The target was a SiaC family regulatory phosphoprotein domain-containing protein from Alphaproteobacteria, with the sequence: MVEHIKIMGTRSSPTVECNPETLVLHLAGESYPENTFDFYKPIAAWLESVLDQDDDDRPVTLNVELAYLNTGSIKSMMDMLDRLDEAHEDGRVVKVIWLCDPDNERIIELAEELLEDVSLPYQIITD

The starting design was a 79-residue minibinder: NDAPVIAAVRRLFGELERLIARLNPLPKQGFTEAVYFIRKDFNAAFGMGPKKRMHALVKAARLLQYMIAEARRHLAEQQ

Here is the predicted structure of the unmutated complex.
């Protein structure tokens, strides 16, 4: 059973949508919530549930529009990327799209660093 | 041979924890949470086969190096 997660973003935490109809996980804004791992726990669980469903071969997409991630958010992102890459190696169709403001050099460098070692298809879009 | 990477990861944990101790309370919370989960994954790596273990160890080292740089940036801003 896969729910539709919608979290309203705040100044310090991203807008999140985990859409079970499209299998798109979307993150937007800035991510430095006070309790970072508690914030990401249900999001990671949603992703795990989608990837664990036998006989569902629909593509799974991670859309990232984050302008800043604190260290806890970076750890959570790396864990989700690692799980997606595992699914890709097992034959699931997955992809990652990271939308970056071209003037935000630090987020572009982070996206490149985090995606450097994955084997899944990804795109870093700088407009 | 994992031993050099394991030693590197342990050294990076020690360096990062020393930097975290000097941070103001708000950034300290985020770093402390991240270290807890990185250490959990590091410990779990020793139950994996050799290929997965090396991947987990290298990932831990890369993340710890990034966090050390971020911790130093935060400390410079506190001064």
């Amino acid at each position: 059973m896969v729910e539709h997660i919608k979290i309203m973003g705040t100044r310090s935490s991203p807008t999140v949508e985990c859409n079970p109809e499209t299998l798109v996980l979307h993150l937007a804004g800035e991510s430095y919530p006070e309790n970072t791992f508690d914030f990401y726990k249900p999001i990671a669980a949603w992703l795990e549930s989608v990837l664990d469903q036998d006989d569902d071969d629909r593509p799974v997409t991670l859309n990232v529009e984050l302008a800043y991630l604190n260290t806890g958010s970076i750890k959570s992102m790396m864990d989700m990327l690692d799980r997606l890459d595992e699914a890709h190696e097992d034959g699931r169709v997955v992809k990652v799209i990271w939308l970056c403001d071209p003037d935000n050099e630090r987020i572009i460098e982070l996206a490149e660093e985090l995606l450097e070692d994955v084997s899944l298809p990804y795109q870093i879009i700088t407009d | 041979n994992d031993a050099p990477v394991i030693a590197a990861v342990r050294r990076l944990f020690g360096e990062l924890e020393r930097l975290i101790a000097r941070l103001n309370p708000l950034p300290k919370q985020g770093f402390t949470e991240a270290v807890y989960f990185i250490r959990k994954d590091f410990n779990a790596a020793f139950g994996m086969g050799p290929k997965k273990r090396m991947h987990a160890l290298v990932k831990a080292a890369r993340l710890l190096q990034y966090m050390i740089a971020e911790a130093r940036r935060h400390l410079a801003e506190q001064q």

The site was largely helical. Target residues Thr71, Ile74, Lys75 and Met78 offered a packing surface, joined by Phe37 and Leu110, while Asp79, Asp82, Glu113, Glu116 and Asp117 supplied negative charge. The binder met this surface with its second and third helices. All effects on binding described here came from predicted structures, and neither the structures nor the outcomes were measured in a laboratory.

## Variant 1: R62L

R62L left the modelled interface about level with that of the starting design. In helix 3, binder Arg62 had formed a salt bridge with target Asp117, whereas leucine lay against target Met78 and Glu113. Binder Phe31 and Tyr66 lost their respective contacts with target Thr71 and Ile74. The new packing may have offset these losses, and the mutation was not kept.

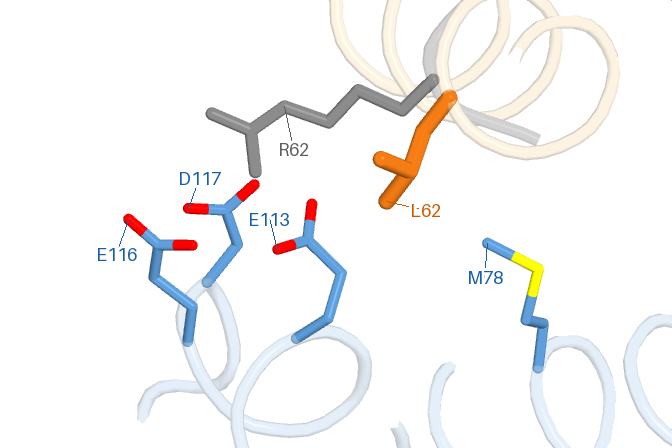
R62L is shown with the old side chain in gray, the new one in orange, and target Met78, Glu113, Glu116 and Asp117 in blue. Each close-up shows one of several predicted models, with close polar atoms joined by dashes; only those that persist from model to model count as bonds in the text.

## Variant 2: D41K

With D41K, the modelled interface deteriorated sharply. Binder Asp41, in helix 2, had paired with target Lys75 despite lying near the like charge of target Asp79. The lysine variant could not be placed reliably on the target. Reversing the charge probably turned the attraction to Lys75 into a repulsion that outweighed any benefit near Asp79.

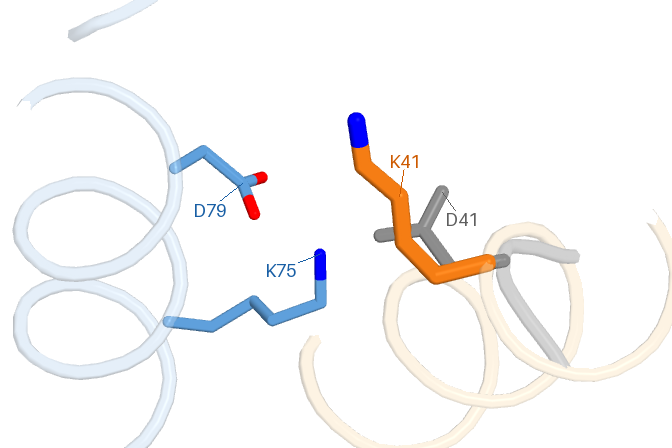
D41K is overlaid on the earlier design's pose, beside target Lys75 and Asp79.

## Variant 3: F31R+L63E

The pair F31R+L63E caused a large deterioration of the modelled interface. Binder Phe31 in helix 2 had rested on target Thr71, and Leu63 in helix 3 on target Lys75 and Met78. No dependable arrangement of the complex emerged once both were charged. Burying charge is costly and may explain the result, but the two effects could not be separated.

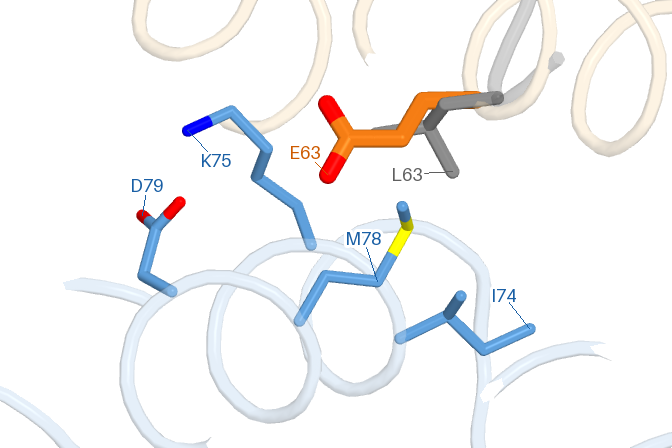
L63E is overlaid on the earlier design's pose, with target Ile74, Lys75, Met78 and Asp79.

## Variant 4: M67H

The modelled interface deteriorated severely with M67H. Methionine at this helix 3 position had packed against target Thr71, and with histidine the binder's placement became uncertain. A rigid, polar ring may have fitted poorly in a space to which the flexible methionine could adapt.

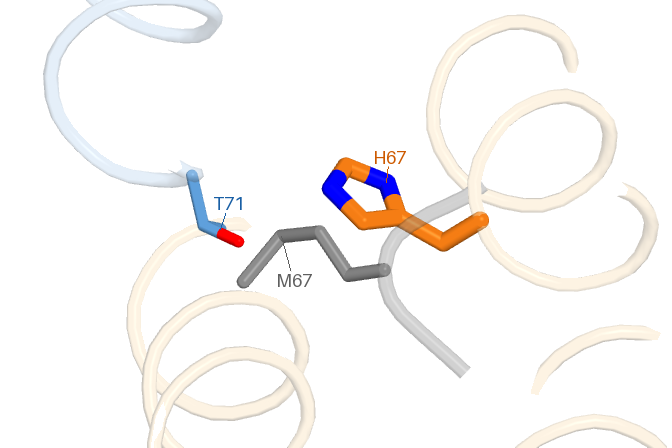
M67H is shown next to target Thr71.

## Variant 5: H55K+R62K

H55K+R62K made little difference to the modelled interface. In helix 3, binder His55 had hydrogen-bonded to target Asp82, while Lys55 only grazed target Glu86 and Glu89. Binder Lys62 preserved the salt bridge to target Asp117, and binder Glu33 gained a hydrogen bond to the backbone of target Phe37. Gains and losses apparently balanced, and neither mutation was retained.

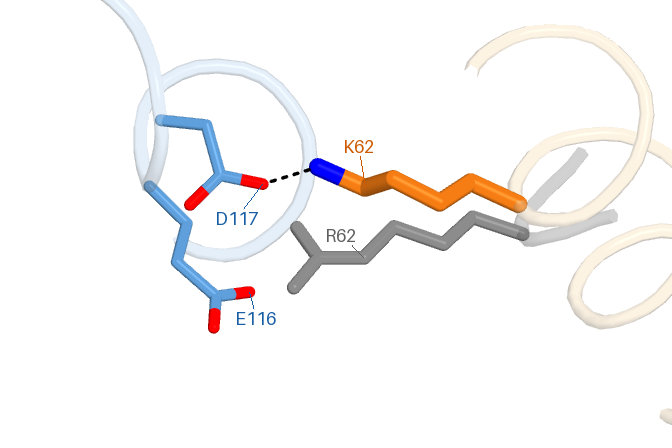
R62K is shown with target Glu116 and Asp117.

## Variant 6: Q29I

After Q29I, the modelled interface was essentially unchanged. Binder Gln29, in helix 2, had only brushed target Glu34, and isoleucine made no lasting contact. The position seemed too peripheral for this exchange to matter. The starting design remained the best design so far.

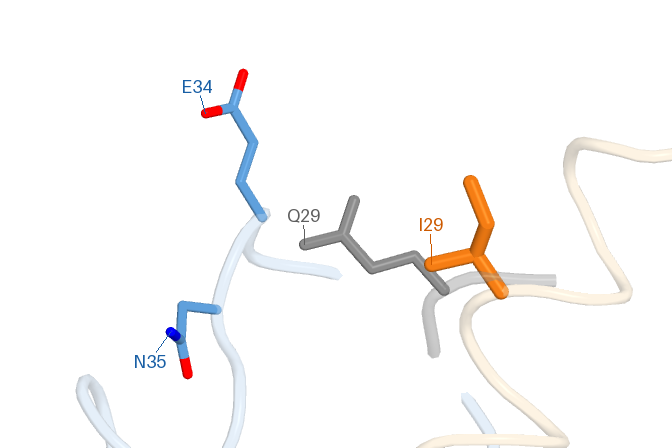
Q29I is shown near target Glu34 and Asn35.

## Variant 7: F31L

F31L improved the modelled interface greatly. Binder Phe31 had packed against target Thr71, yet leucine had no consistent target contact, and binder Ala34 also lost its contact with Thr71. The gains appeared in helix 3: Leu63 reached target Ile74, Tyr66 hydrogen-bonded to target Glu113, and Glu70 hydrogen-bonded to the backbone of target Thr71. Removing the bulky ring may have let that helix settle more favorably. This variant became the best design so far.

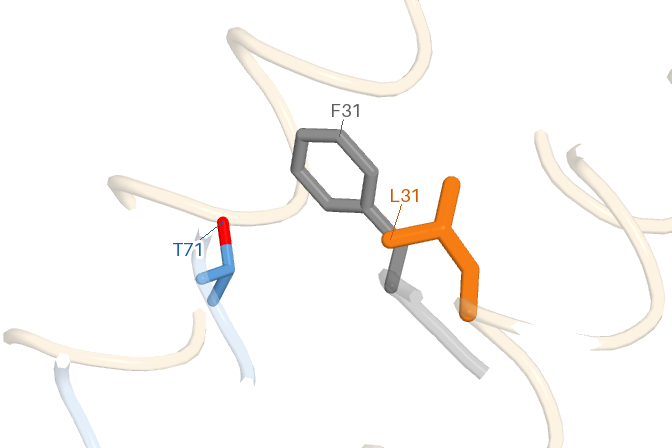
F31L is shown beside target Thr71.

## Variant 8: L63V

When L63V was added to the F31L design, the modelled interface deteriorated. Valine kept the contacts of binder Leu63 with target Lys75 and Met78 but no longer reached Ile74. Among other shifts, binder Lys59 stopped packing against target Met78, and binder Tyr66 lost its hydrogen bond to target Glu113. New packing by binder Leu31 and Tyr66 did not compensate, suggesting that this hydrophobic patch needed the longer reach of leucine.

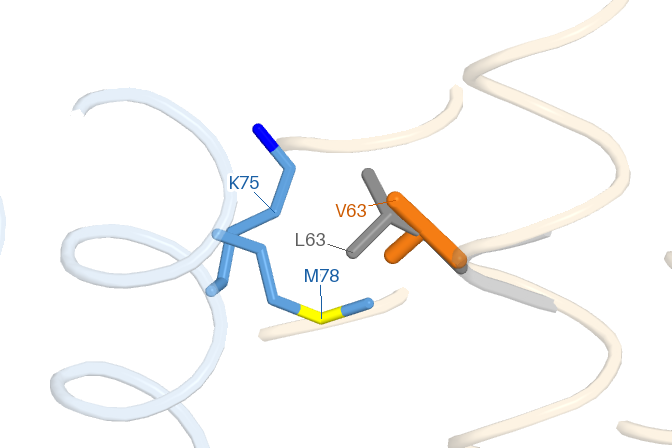
L63V is shown with target Lys75 and Met78, with the old binder superposed on the new pose.

## Variant 9: D41R

D41R brought a steep deterioration in the modelled interface. The mutation removed the aspartate that paired with target Lys75, and no trustworthy binding geometry was predicted. Arginine thus behaved as lysine had, supporting the inference that a positive charge at binder position 41 was repelled by the target lysine.

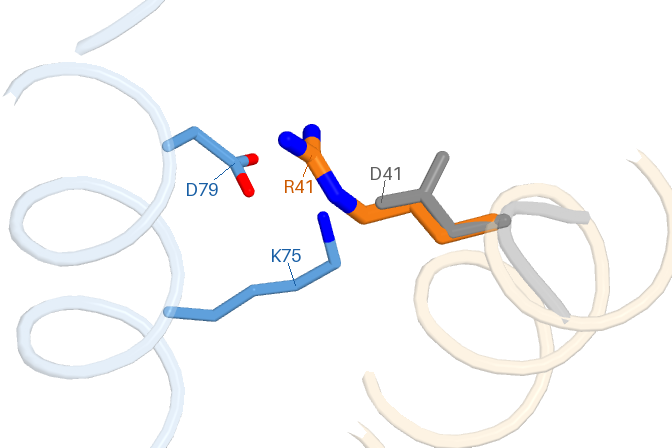
D41R is overlaid on the earlier design's pose, near target Lys75 and Asp79.

## Variant 10: A34W+L63D

With A34W+L63D, the modelled interface deteriorated greatly. Binder Ala34 in helix 2 had lightly touched target Phe37, while binder Leu63 had covered target Ile74, Lys75 and Met78. The variant had no well-defined position on the target. Tryptophan could have crowded the interface, and aspartate could have placed a charge against nonpolar surface; either or both might have been responsible.

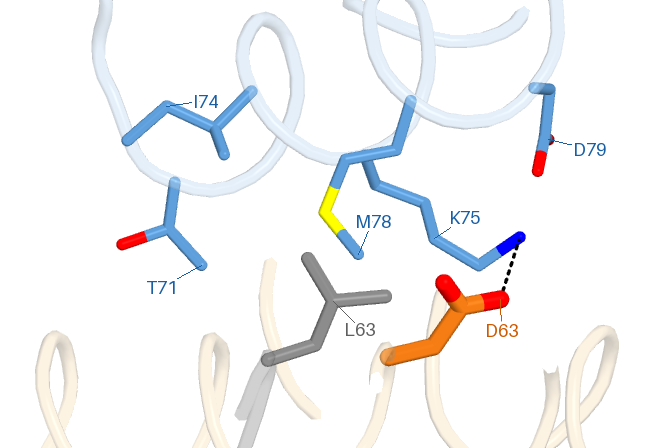
L63D is shown among target Thr71, Ile74, Lys75, Met78 and Asp79.

## Variant 11: Y66I

The modelled interface held roughly steady with Y66I. Binder Tyr66 in helix 3 had packed against target Ile74 and hydrogen-bonded to Glu113, whereas isoleucine only skimmed these residues and target Leu114. Other contacts rearranged: target Thr71 lost its bond to binder Glu70 but gained one to the backbone of binder Gly30, along with packing from Leu31. Such shifts may have compensated for the missing ring. The mutation was not carried forward.

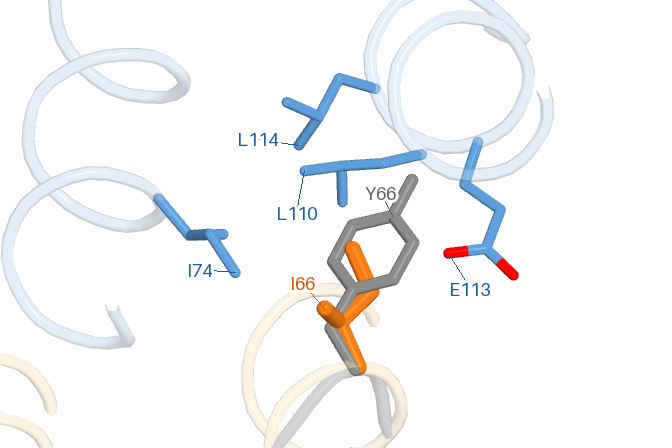
Y66I is shown with target Ile74, Leu110, Glu113 and Leu114, with the old binder superposed on the new pose.

## Variant 12: I38Y

I38Y made the modelled interface deteriorate drastically. Binder Ile38, in helix 2, had lain against target Lys75, whose long carbon chain can support nonpolar packing. With tyrosine, the prediction did not settle on a credible complex. The larger aromatic side chain probably lacked room there.

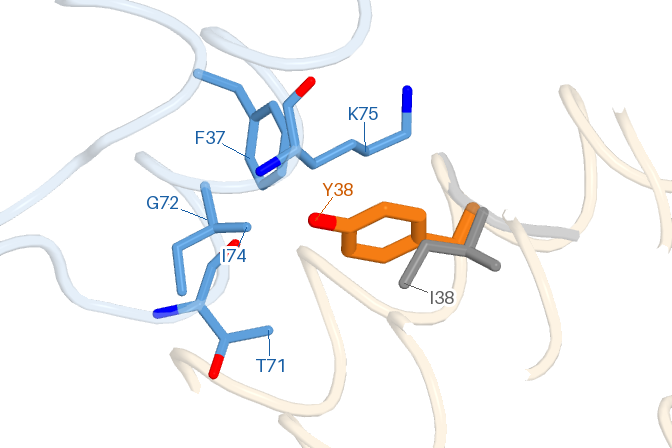
I38Y is overlaid on the earlier design's pose, with target Phe37, Thr71, Gly72, Ile74 and Lys75.

## Variant 13: F37E+R73E

The modelled interface improved with F37E+R73E. In helix 2, binder Glu37 packed against target Phe37 and Lys75 just as the phenylalanine had, and in helix 3 neither Arg73 nor Glu73 held a stable target contact. The contacts therefore did not explain the gain. Added negative charge may have complemented target Lys75 and Arg106, but neither mutation could be credited alone. Both joined F31L in the best design so far.

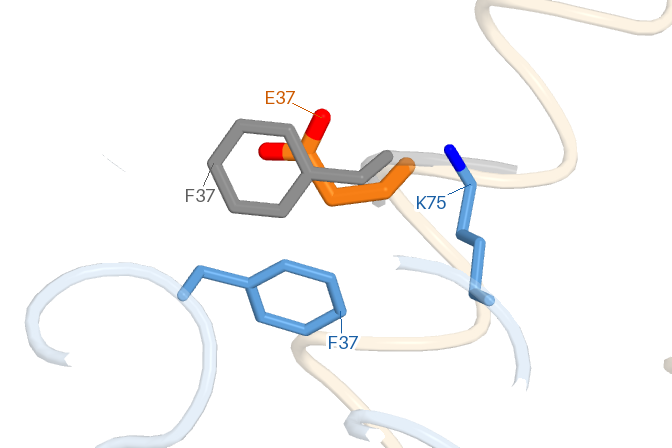
Binder mutation F37E is shown with target Phe37 and Lys75.

## Variant 14: M67G

M67G produced a large improvement in the modelled interface. Where the side chain of binder Met67 had packed against target Thr71, the backbone of Gly67 now hydrogen-bonded to it. Binder Ala34 shifted from target Phe37 to Thr71, and binder Glu70 gained packing against target Asn70. Glycine usually destabilizes a helix, but here it probably allowed a closer approach, a reading consistent with the poor result for histidine. The mutation was carried forward.

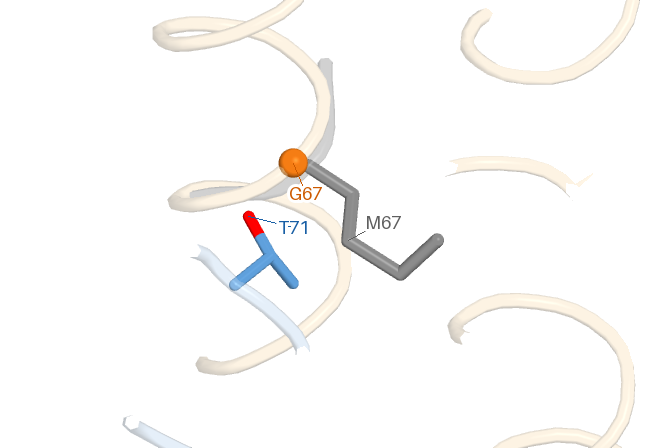
M67G is shown beside target Thr71.

## Variant 15: E73D

E73D had no appreciable effect on the modelled interface. In the best design so far, which now carried Gly67, binder Glu73 formed a salt bridge with target Arg106, and aspartate maintained it. The pairing apparently tolerated a shorter acidic side chain. Glutamate was retained.

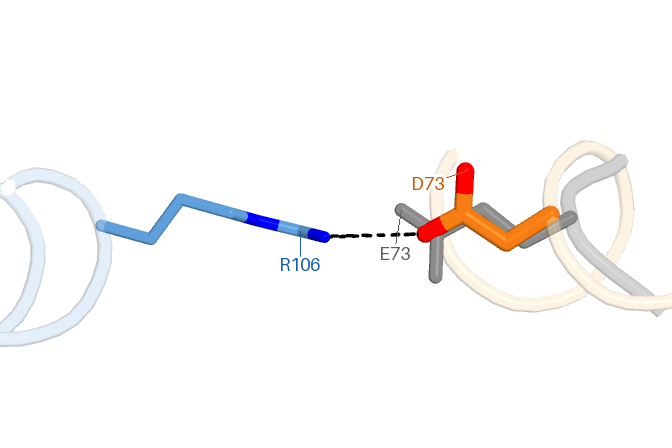
E73D is shown with target Arg106.

## Variant 16: D41W+Y66Q

The modelled interface deteriorated heavily with D41W+Y66Q. Binder Trp41 packed against target Lys75 and Met78 in place of the salt bridge to Lys75. Binder Gln66 kept contact with target Ile74 but lost Leu110 and the hydrogen bond to Glu113. Although binder Leu63 gained contact with target Thr71, Glu37 and Ile38 both parted from target Lys75, and His55 lost its bond to target Asp82. The earlier single mutations made position 41 the likelier cause, though this pair did not isolate it.

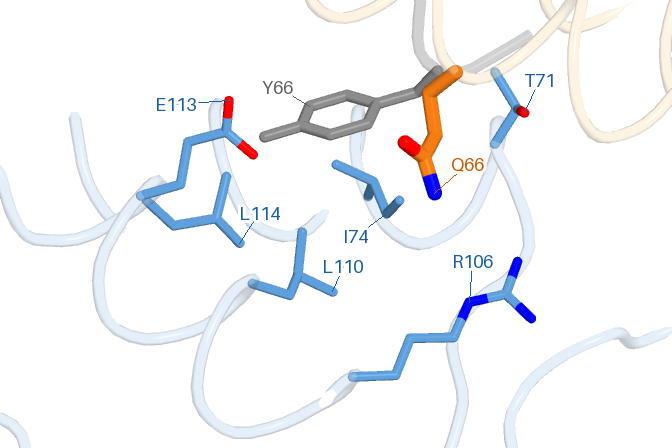
Y66Q is shown with target Thr71, Ile74, Arg106, Leu110, Glu113 and Leu114.

## Final design and target preferences

The best design overall carried F31L+F37E+M67G+R73E, and its modelled interface was confidently predicted and greatly improved over the start.

Its sequence was: NDAPVIAAVRRLFGELERLIARLNPLPKQGLTEAVYEIRKDFNAAFGMGPKKRMHALVKAARLLQYGIAEAREHLAEQQ

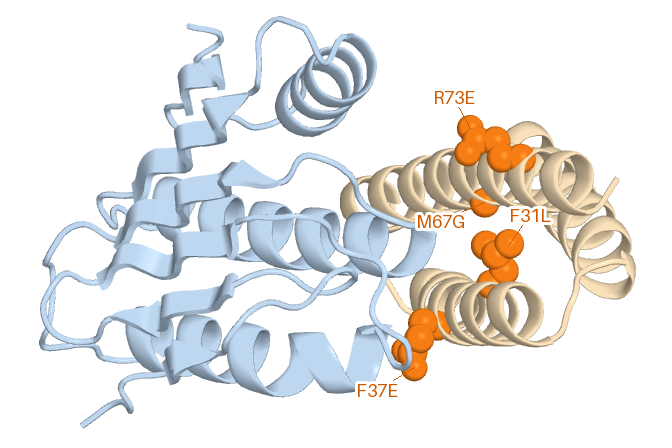
The final complex is shown with the target in pale blue, the binder in pale orange, and side chains that differ from the start as orange spheres.

The predictions favored a binder that surrounded target Lys75 and covered the adjacent Ile74 and Met78. This meant an acidic residue at binder position 41 and medium-sized aliphatic side chains at 38 and 63. Near target Thr71 they favored less bulk, with leucine at binder position 31 and glycine at 67, accompanied by hydrogen bonds from Glu70 and the Gly67 backbone.

Complementary charges completed the predicted interface: binder Lys59 paired with target Asp79 and Asp82, Arg62 with target Glu116 and Asp117, and Glu73 with target Arg106. Glutamates at binder positions 37 and 73 were favored as a pair, while positions 29, 55, 62 and 66 each tolerated at least one replacement. The predictions argued against a positive charge at 41, tyrosine at 38, histidine at 67 and the shorter valine at 63. Acids at 63 and tryptophan at 41 also looked unfavorable, although they were tested only alongside other mutations.